The target is the desampylating metalloprotease JAMM1.

Target sequence: MLELGRAAYDAVLDHARADAPREACGALLGYCEDDRVLVEAVRRVPNVADAPRLTYELDPETTLSVFDEAEATGREVVGFYHSHPAGPAQMSDTDREEASWPGYVYVLASLAARPALLDAWTWTGERFEREAVVLRED

Starting nanobody (VHH), numbered sequentially along the chain like the target: QVQLVESGGGLVQPGGSLRLSCVASGFTFRYYAINWFRQAPGKEREFVAGVVLIYNRTYYADSVKGRFTVSRDDAKNTVYLQMNSLKPEDTGVYYCKRSGPSGSDHLWGQGTQVTVSS

Predicted complex (target, then binder):
Amino acid sequence: MLELGRAAYDAVLDHARADAPREACGALLGYCEDDRVLVEAVRRVPNVADAPRLTYELDPETTLSVFDEAEATGREVVGFYHSHPAGPAQMSDTDREEASWPGYVYVLASLAARPALLDAWTWTGERFEREAVVLRED
Amino acid sequence: QVQLVESGGGLVQPGGSLRLSCVASGFTFRYYAINWFRQAPGKEREFVAGVVLIYNRTYYADSVKGRFTVSRDDAKNTVYLQMNSLKPEDTGVYYCKRSGPSGSDHLWGQGTQVTVSS
């Protein structure tokens, strides 16, 4: 189960809208418990993919800086997000091939959905398993 | 130079043990996952076990859970796969793979052969 506040939820969608038609991406900061991932903050990371309208690649230097920030503020990076500005609200075959951190949550922001929404999955090392998204009041 | 080198494979009897090593060089080790895969002859490569190094989160395929253990030595930039209670079904080439949070950071080692046979 993924839990996040309204501010974090909106920040992901705002980033996705700002970068469309390019895929936006970034990191989720907070805490991980046995069956719960608690998101406290969101950090944008530049998409450095060669074809950014079709896929995403987190900028390595910015990603390392986000890990350093999380550590310095007593948080963890608990997951990652990216957007589909026009594509379906599901993980693609490319997304499955690119996911590589077992136990991490991957959030998808879908702008073509009505209304626009976030979905979440946990990568098991071999497949995505759907996660419930719980929106909490800040 | 960015590379992964596996070692420690060999021939072992059923019920035996081996320890595989994956030595990484040329990158900041702690910000990646190191995953072990294996490939038996005529079969597809399959996930075995892995570790997300920064948080020491380990994961195991069901077929090896309780028998295999992932560990690391950060001073040597090395991840280990301790394989106990080996079975003939564990026979294959074992690969380590470095993975970032997105697919652009993938790197495969060359593999090490494990053979479990009477």

All structures and binding effects here are predicted by computation, and none has been measured.

## Step 1: A33S+H106D

Is A33S+H106D positive, negative or null for affinity?

Null, by prediction. In the binder's CDR1, Ala33 rests against target Trp101. Serine keeps that contact and adds a hydrogen bond to the backbone of target Ser100, which may only repay the cost of taking a hydroxyl out of water. CDR3 position 106 just grazes the target as either histidine or aspartate. The starting design remains the parent, the best design so far.

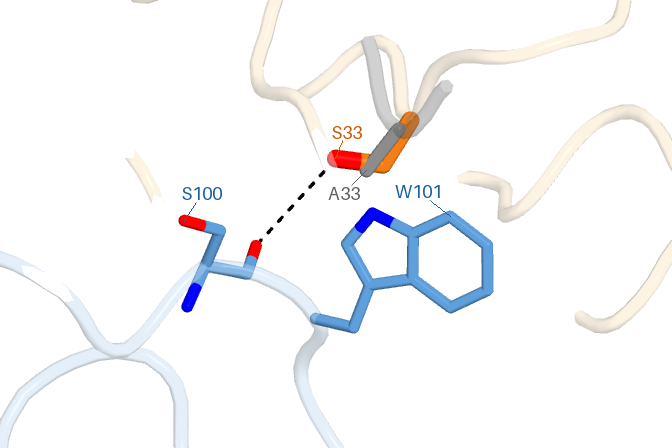
A33S beside target Ser100 and Trp101, with the old side chain gray, the new one orange and target residues blue. Here and below, any dashes link polar atoms that lie close in one sampled model; the text counts only contacts that most of the models share.

## Step 2: S99T

Would the S99T variant be preferred over the parent for engaging the target?

No, neither is predicted to bind better. Binder Ser99, in CDR3, lies against target Ser100 and makes a backbone hydrogen bond to target Trp101. Threonine keeps both and adds a bond to the Ser100 backbone. Further along the loop, however, binder Gly103 loses its backbone bond to target Glu98, so gains and losses may cancel. The parent stays.

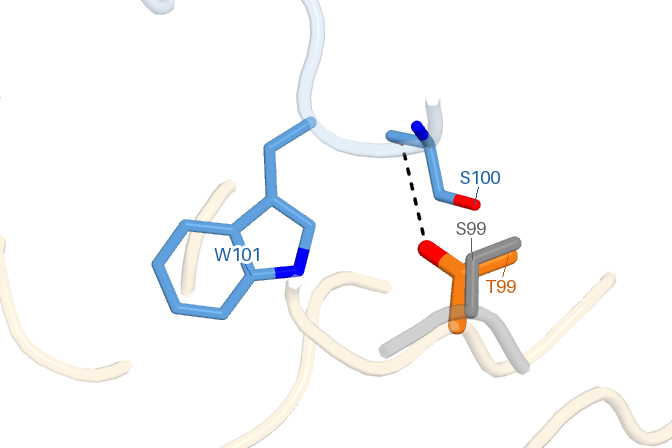
S99T with target Ser100 and Trp101.

## Step 3: Y31S+P101K

What does Y31S+P101K do to target engagement?

It probably weakens it greatly. In the parent, CDR1 Tyr31 covers target Leu64 and Phe67 and hydrogen-bonds to target Asp68, while CDR3 Pro101 nestles against target Leu58, Phe80 and Trp101. The variant cannot be placed reliably, so its contacts are unknown. Removing an aromatic ring and putting a charge among nonpolar residues could each be costly. Neither mutation is kept.

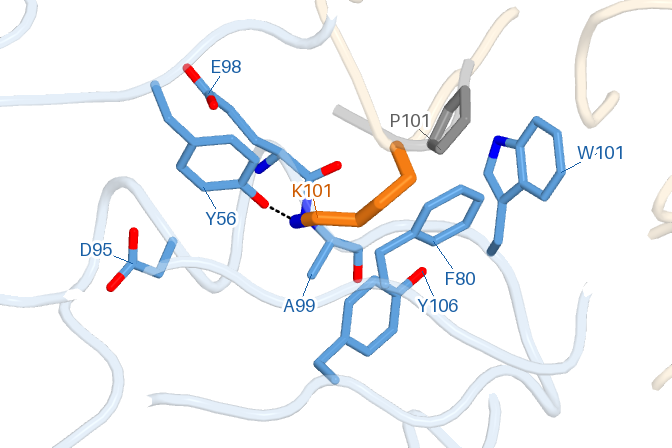
P101K among target residues including Tyr56, Phe80, Trp101 and Tyr106.

## Step 4: R57V

Is the nanobody a worse binder than the parent after R57V?

No, it is predicted to bind about as well. Arg57, in CDR2, touches target Cys32 and forms a salt bridge with target Glu76, whereas valine makes no lasting contact. The binder shifts, with its Arg30 trading target Glu71 for Asp68 and its Tyr31 moving toward target Pro60 and Thr63. The Glu76 bridge seems dispensable, perhaps because these new contacts compensate. The parent is unchanged.

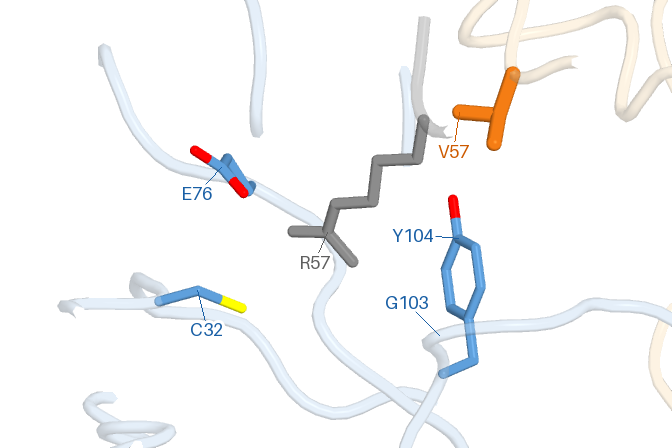
R57V near target Cys32, Glu76, Gly103 and Tyr104.

## Step 5: N35Y+R57W+S102W

How should N35Y+R57W+S102W rank against the parent in binding?

Below it, as modelled. In the parent, CDR1 Asn35 hydrogen-bonds to the backbone of target Ser100, Arg57 pairs with target Glu76, and CDR3 Ser102 touches target Tyr56. The variant has no dependable binding arrangement. Three bulky aromatics may be too much to accommodate, but no single one can be blamed. All are dropped.

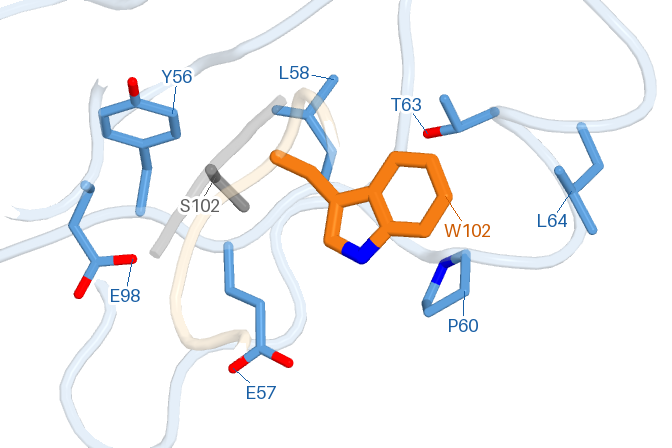
S102W with target residues including Tyr56, Leu58, Pro60, Thr63 and Leu64.

## Step 6: Y31L+V52T

Can I order Y31L+V52T without worrying about losing binding?

Going by the prediction, yes: binding should hold steady. Leucine at binder position 31 gives up the tyrosine's contacts with target Leu64, Phe67 and Asp68 and touches target Thr63 instead. Binder Arg30 picks up a salt bridge to Asp68, possibly offsetting the loss. In CDR2, threonine is shaped much like Val52 and keeps its contacts with target Trp101 and Tyr104. The parent stands.

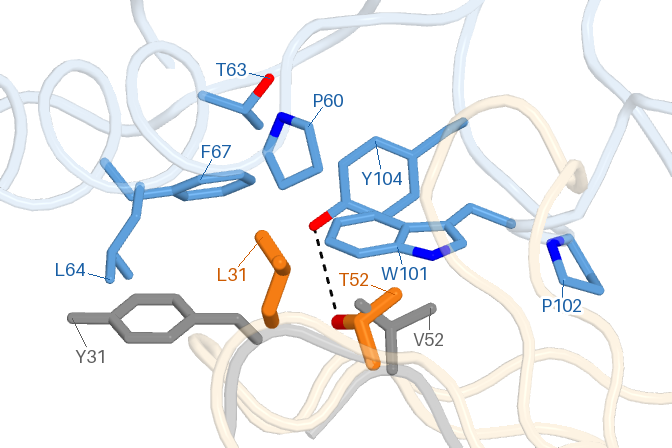
Y31L+V52T with target residues including Thr63, Leu64, Phe67, Trp101 and Tyr104.

## Step 7: G100D+H106D

Would you rate G100D+H106D as positive, negative or null for affinity?

Positive, according to the prediction. Binder Gly100, in CDR3, makes a backbone hydrogen bond to target Trp101, while aspartate only brushes that residue and target Ser100. Binder position 106 remains marginal to the interface. These contacts do not explain the gain. H106D also appeared in the neutral step 1, which hints at G100D without isolating it. The double mutant becomes the parent.

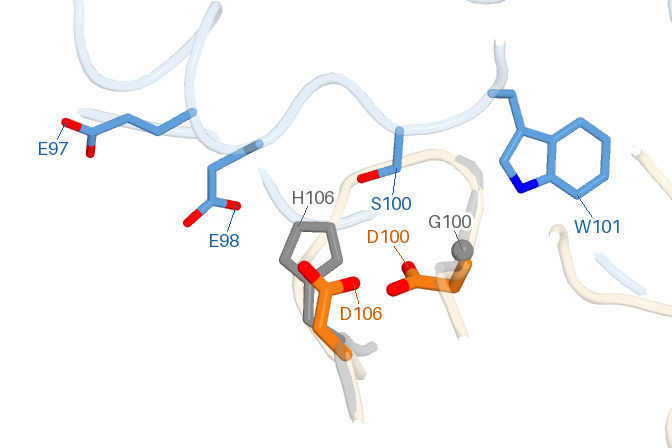
G100D+H106D near target Glu97, Glu98, Ser100 and Trp101.

## Step 8: S102F

Would S102F be preferred over the parent for engaging the target?

Yes, it is predicted to bind better. In this parent, binder Ser102 touches target Tyr56 and Leu58 and hydrogen-bonds to the Leu58 backbone. Phenylalanine instead lies across Pro60, Thr63 and Leu64 on a target helix. Burying this largely nonpolar patch plausibly outweighs the lost bond and a few losses elsewhere, including binder Ile54's contact with target Phe67. S102F is carried forward.

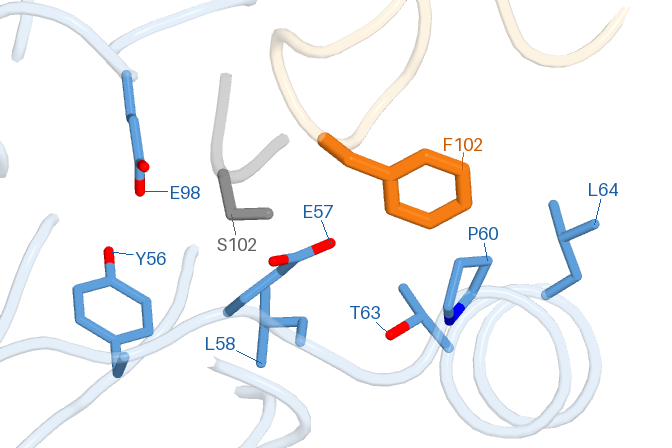
S102F with target residues including Tyr56, Leu58, Pro60, Thr63 and Leu64.

## Step 9: F29S

What consequence does F29S have for target engagement?

Engagement is predicted to strengthen. Neither phenylalanine nor serine at this CDR1 position holds a contact with the target, so any effect is presumably indirect. Binder Asp100 gains a backbone hydrogen bond to target Ser100 as binder Pro101 loses one, and binder Phe102 swaps target Leu64 for Leu58. These small exchanges offer no clear explanation. F29S joins the parent.

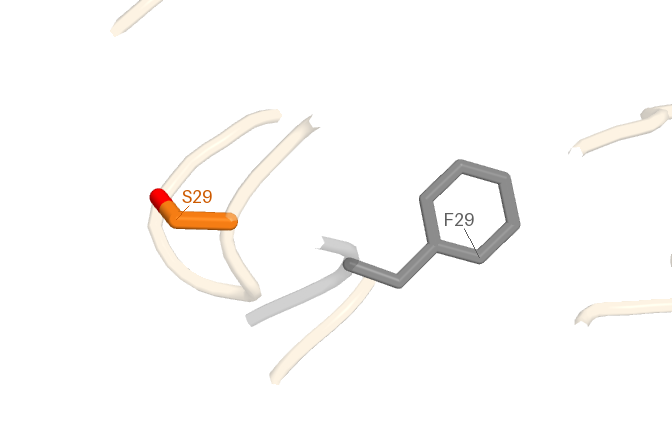
F29S, with no target residue close enough to be drawn.

## Step 10: R30H+V52W

Does R30H+V52W make a worse binder than the parent?

Yes, it is predicted to bind far worse. Binder Arg30 bridges to target Asp68 and Glu71, while histidine manages only a hydrogen bond to Glu71. Binder Val52 touches just target Trp101, and tryptophan spreads onto target Pro102, Gly103 and Tyr104 too. Yet binder Ile54 loses Trp101, and framework Phe47 loses target Glu126. The large ring may push its neighbors away, though the lost salt bridges could also matter. Both mutations are discarded.

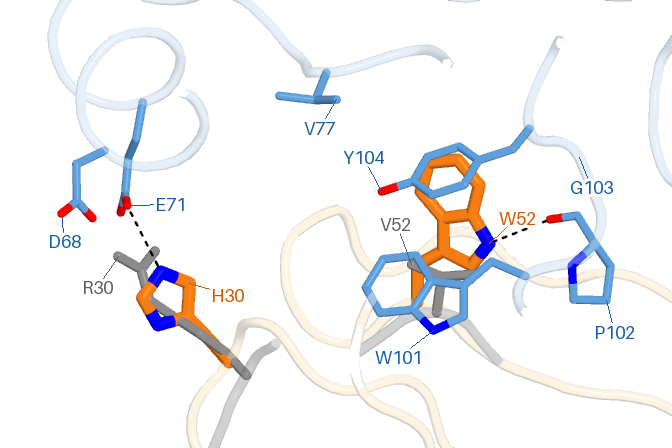
R30H+V52W with target Asp68, Glu71, Val77 and Trp101 through Tyr104.

## Step 11: A33V

Where should the A33V variant rank against the parent in binding?

Below the parent, by prediction. Valine touches target Trp101 just as binder Ala33 does, but binder Ser99 loses its backbone hydrogen bond to that residue, and gains at binder Asn35 and Phe102 apparently do not compensate. Since serine was tolerated in step 1, the likely inference is that this spot has little room for a branched side chain. Ala33 stays.

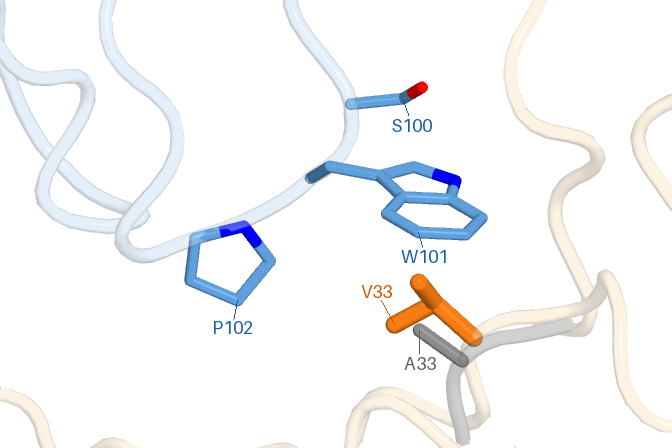
A33V beside target Ser100, Trp101 and Pro102.

## Step 12: R30K+V52Y

Could I order R30K+V52Y with no fear of losing binding?

No, predicted binding drops sharply. Lysine at binder position 30 keeps the salt bridge to target Glu71 but not the one to Asp68. Tyrosine at 52 reaches beyond target Trp101 to Pro102 and Tyr104 and adds hydrogen bonds to the target backbone. As in step 10, binder Ile54 and Phe47 lose contacts. The repetition suggests crowding by an aromatic at 52, although both variants also replace Arg30. The parent is retained.

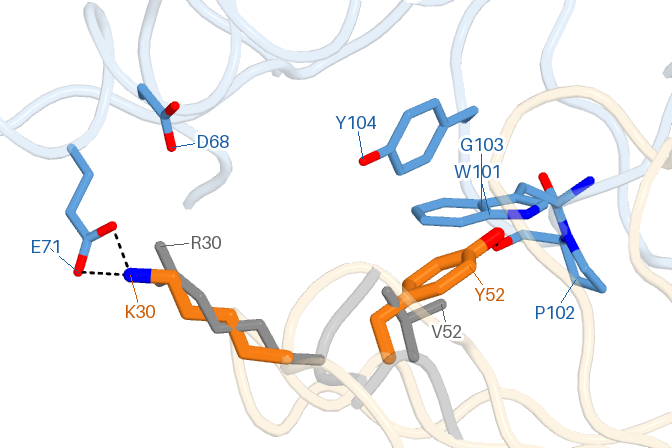
R30K+V52Y with target Asp68, Glu71 and Trp101 through Tyr104.

## Step 13: V52I+F102L+D106H

Is the effect of V52I+F102L+D106H on affinity positive, negative or null?

The computed effect is positive. Isoleucine at binder position 52 keeps valine's contact with target Trp101. Leucine at 102 retains target Leu58, Pro60 and Thr63 and also reaches Phe80, suggesting that it fits the patch better than a flat ring. Position 106 returns to histidine and still has no stable contact. The credit cannot be divided, and all three mutations enter the parent.

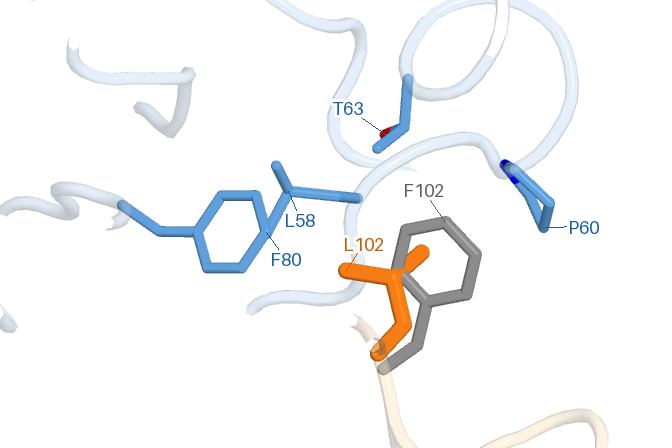
F102L against target Leu58, Pro60, Thr63 and Phe80.

## Step 14: Y55K

Would the Y55K variant be chosen over the parent for engaging the target?

No, the parent is predicted to bind far better. Tyr55, in CDR2, leans on target Glu76 and hydrogen-bonds to the backbone of target Val77. Lysine makes neither contact and forms no salt bridge with the glutamate, touching target Phe67 instead. The binder moves, and its Tyr31 loses its hold on target Phe67 and Asp68. Tyr55 thus appears to anchor the binder to this target strand, and it stays.

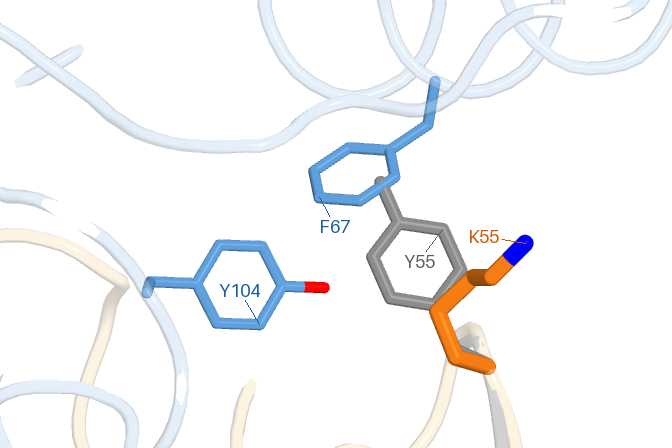
Y55K near target Phe67 and Tyr104, with the old binder laid onto the new pose.

## Step 15: L102S+D105N

How does L102S+D105N change target engagement?

It is expected to become much weaker. Binder Leu102 covers target Leu58, Pro60, Thr63 and Phe80, of which serine keeps only Leu58. In the same loop, Asp105 has no lasting contact and asparagine merely skims target Pro60. Uncovering the nonpolar patch is the likelier cause, in keeping with step 8, though D105N is not tested alone. Neither is adopted.

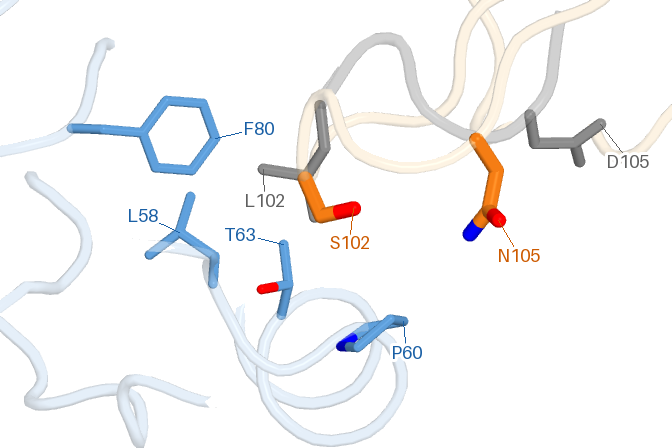
L102S+D105N with target Leu58, Pro60, Thr63 and Phe80.

## Step 16: R30S

Is the R30S variant a worse binder than the parent?

No, predicted binding is about the same. In this parent, binder Arg30 no longer holds a stable contact with the target, and serine makes none either. Its earlier salt bridges to target Asp68 and Glu71 therefore look optional, which adds to the suspicion that position 52 drove the losses in steps 10 and 12. The parent is kept.

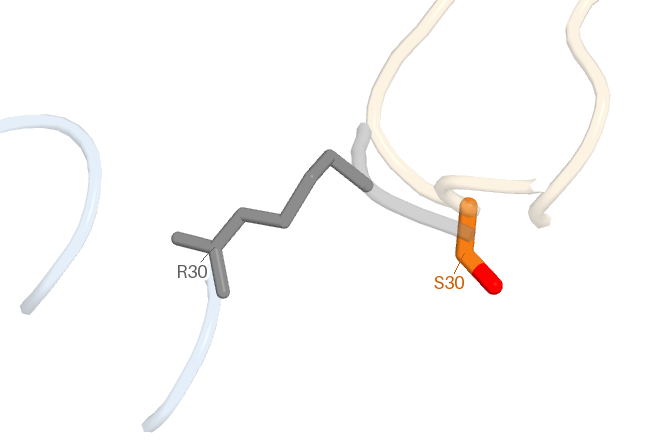
R30S, with the old binder laid onto the new pose and no target residue close enough to be drawn.

## The resulting design

The best design comes from step 13 and differs from the start by F29S+V52I+G100D+S102L. It is predicted to bind far better than the start, with a confidently modelled interface.

Final sequence: QVQLVESGGGLVQPGGSLRLSCVASGFTSRYYAINWFRQAPGKEREFVAGVILIYNRTYYADSVKGRFTVSRDDAKNTVYLQMNSLKPEDTGVYYCKRSDPLGSDHLWGQGTQVTVSS

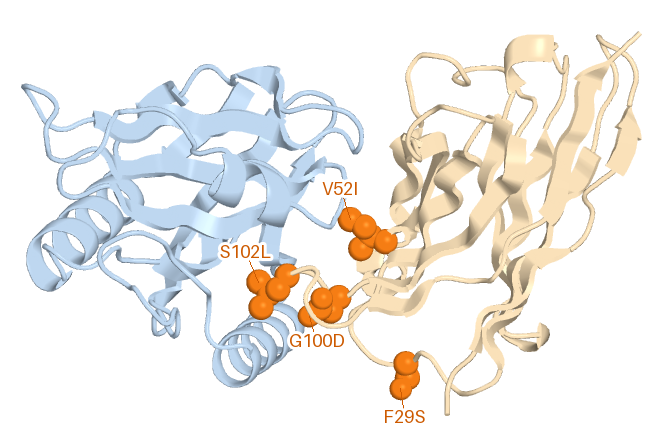
The whole final complex, with the target pale blue, the binder pale orange and side chains that differ from the start as orange spheres.

## What JAMM1 wants from a binder

The predictions favor nonpolar coverage from CDR3: leucine or phenylalanine at binder position 102 over target Leu58, Pro60 and Thr63, beside binder Pro101 against target Phe67, Phe80 and Trp101. Around target Trp101, they favor a small residue at binder position 33 and valine or isoleucine at 52, with backbone hydrogen bonds from binder Ser99 and Asp100.

They also favor keeping binder Tyr55 for its bond to the backbone of target Val77. Binder Tyr31 covers the target helix from Leu64 to Glu71, though leucine was tolerated in one pair. Ser29 is favored for unclear reasons, while the salt bridges from binder positions 30 and 57 appear expendable.

The predictions argue against valine at binder position 33 and lysine at 55 and, on the evidence of combined mutations, against aromatics at 52, lysine at 101 and serine at 102. Added contacts appear to count for little when they displace those already holding the binder in place.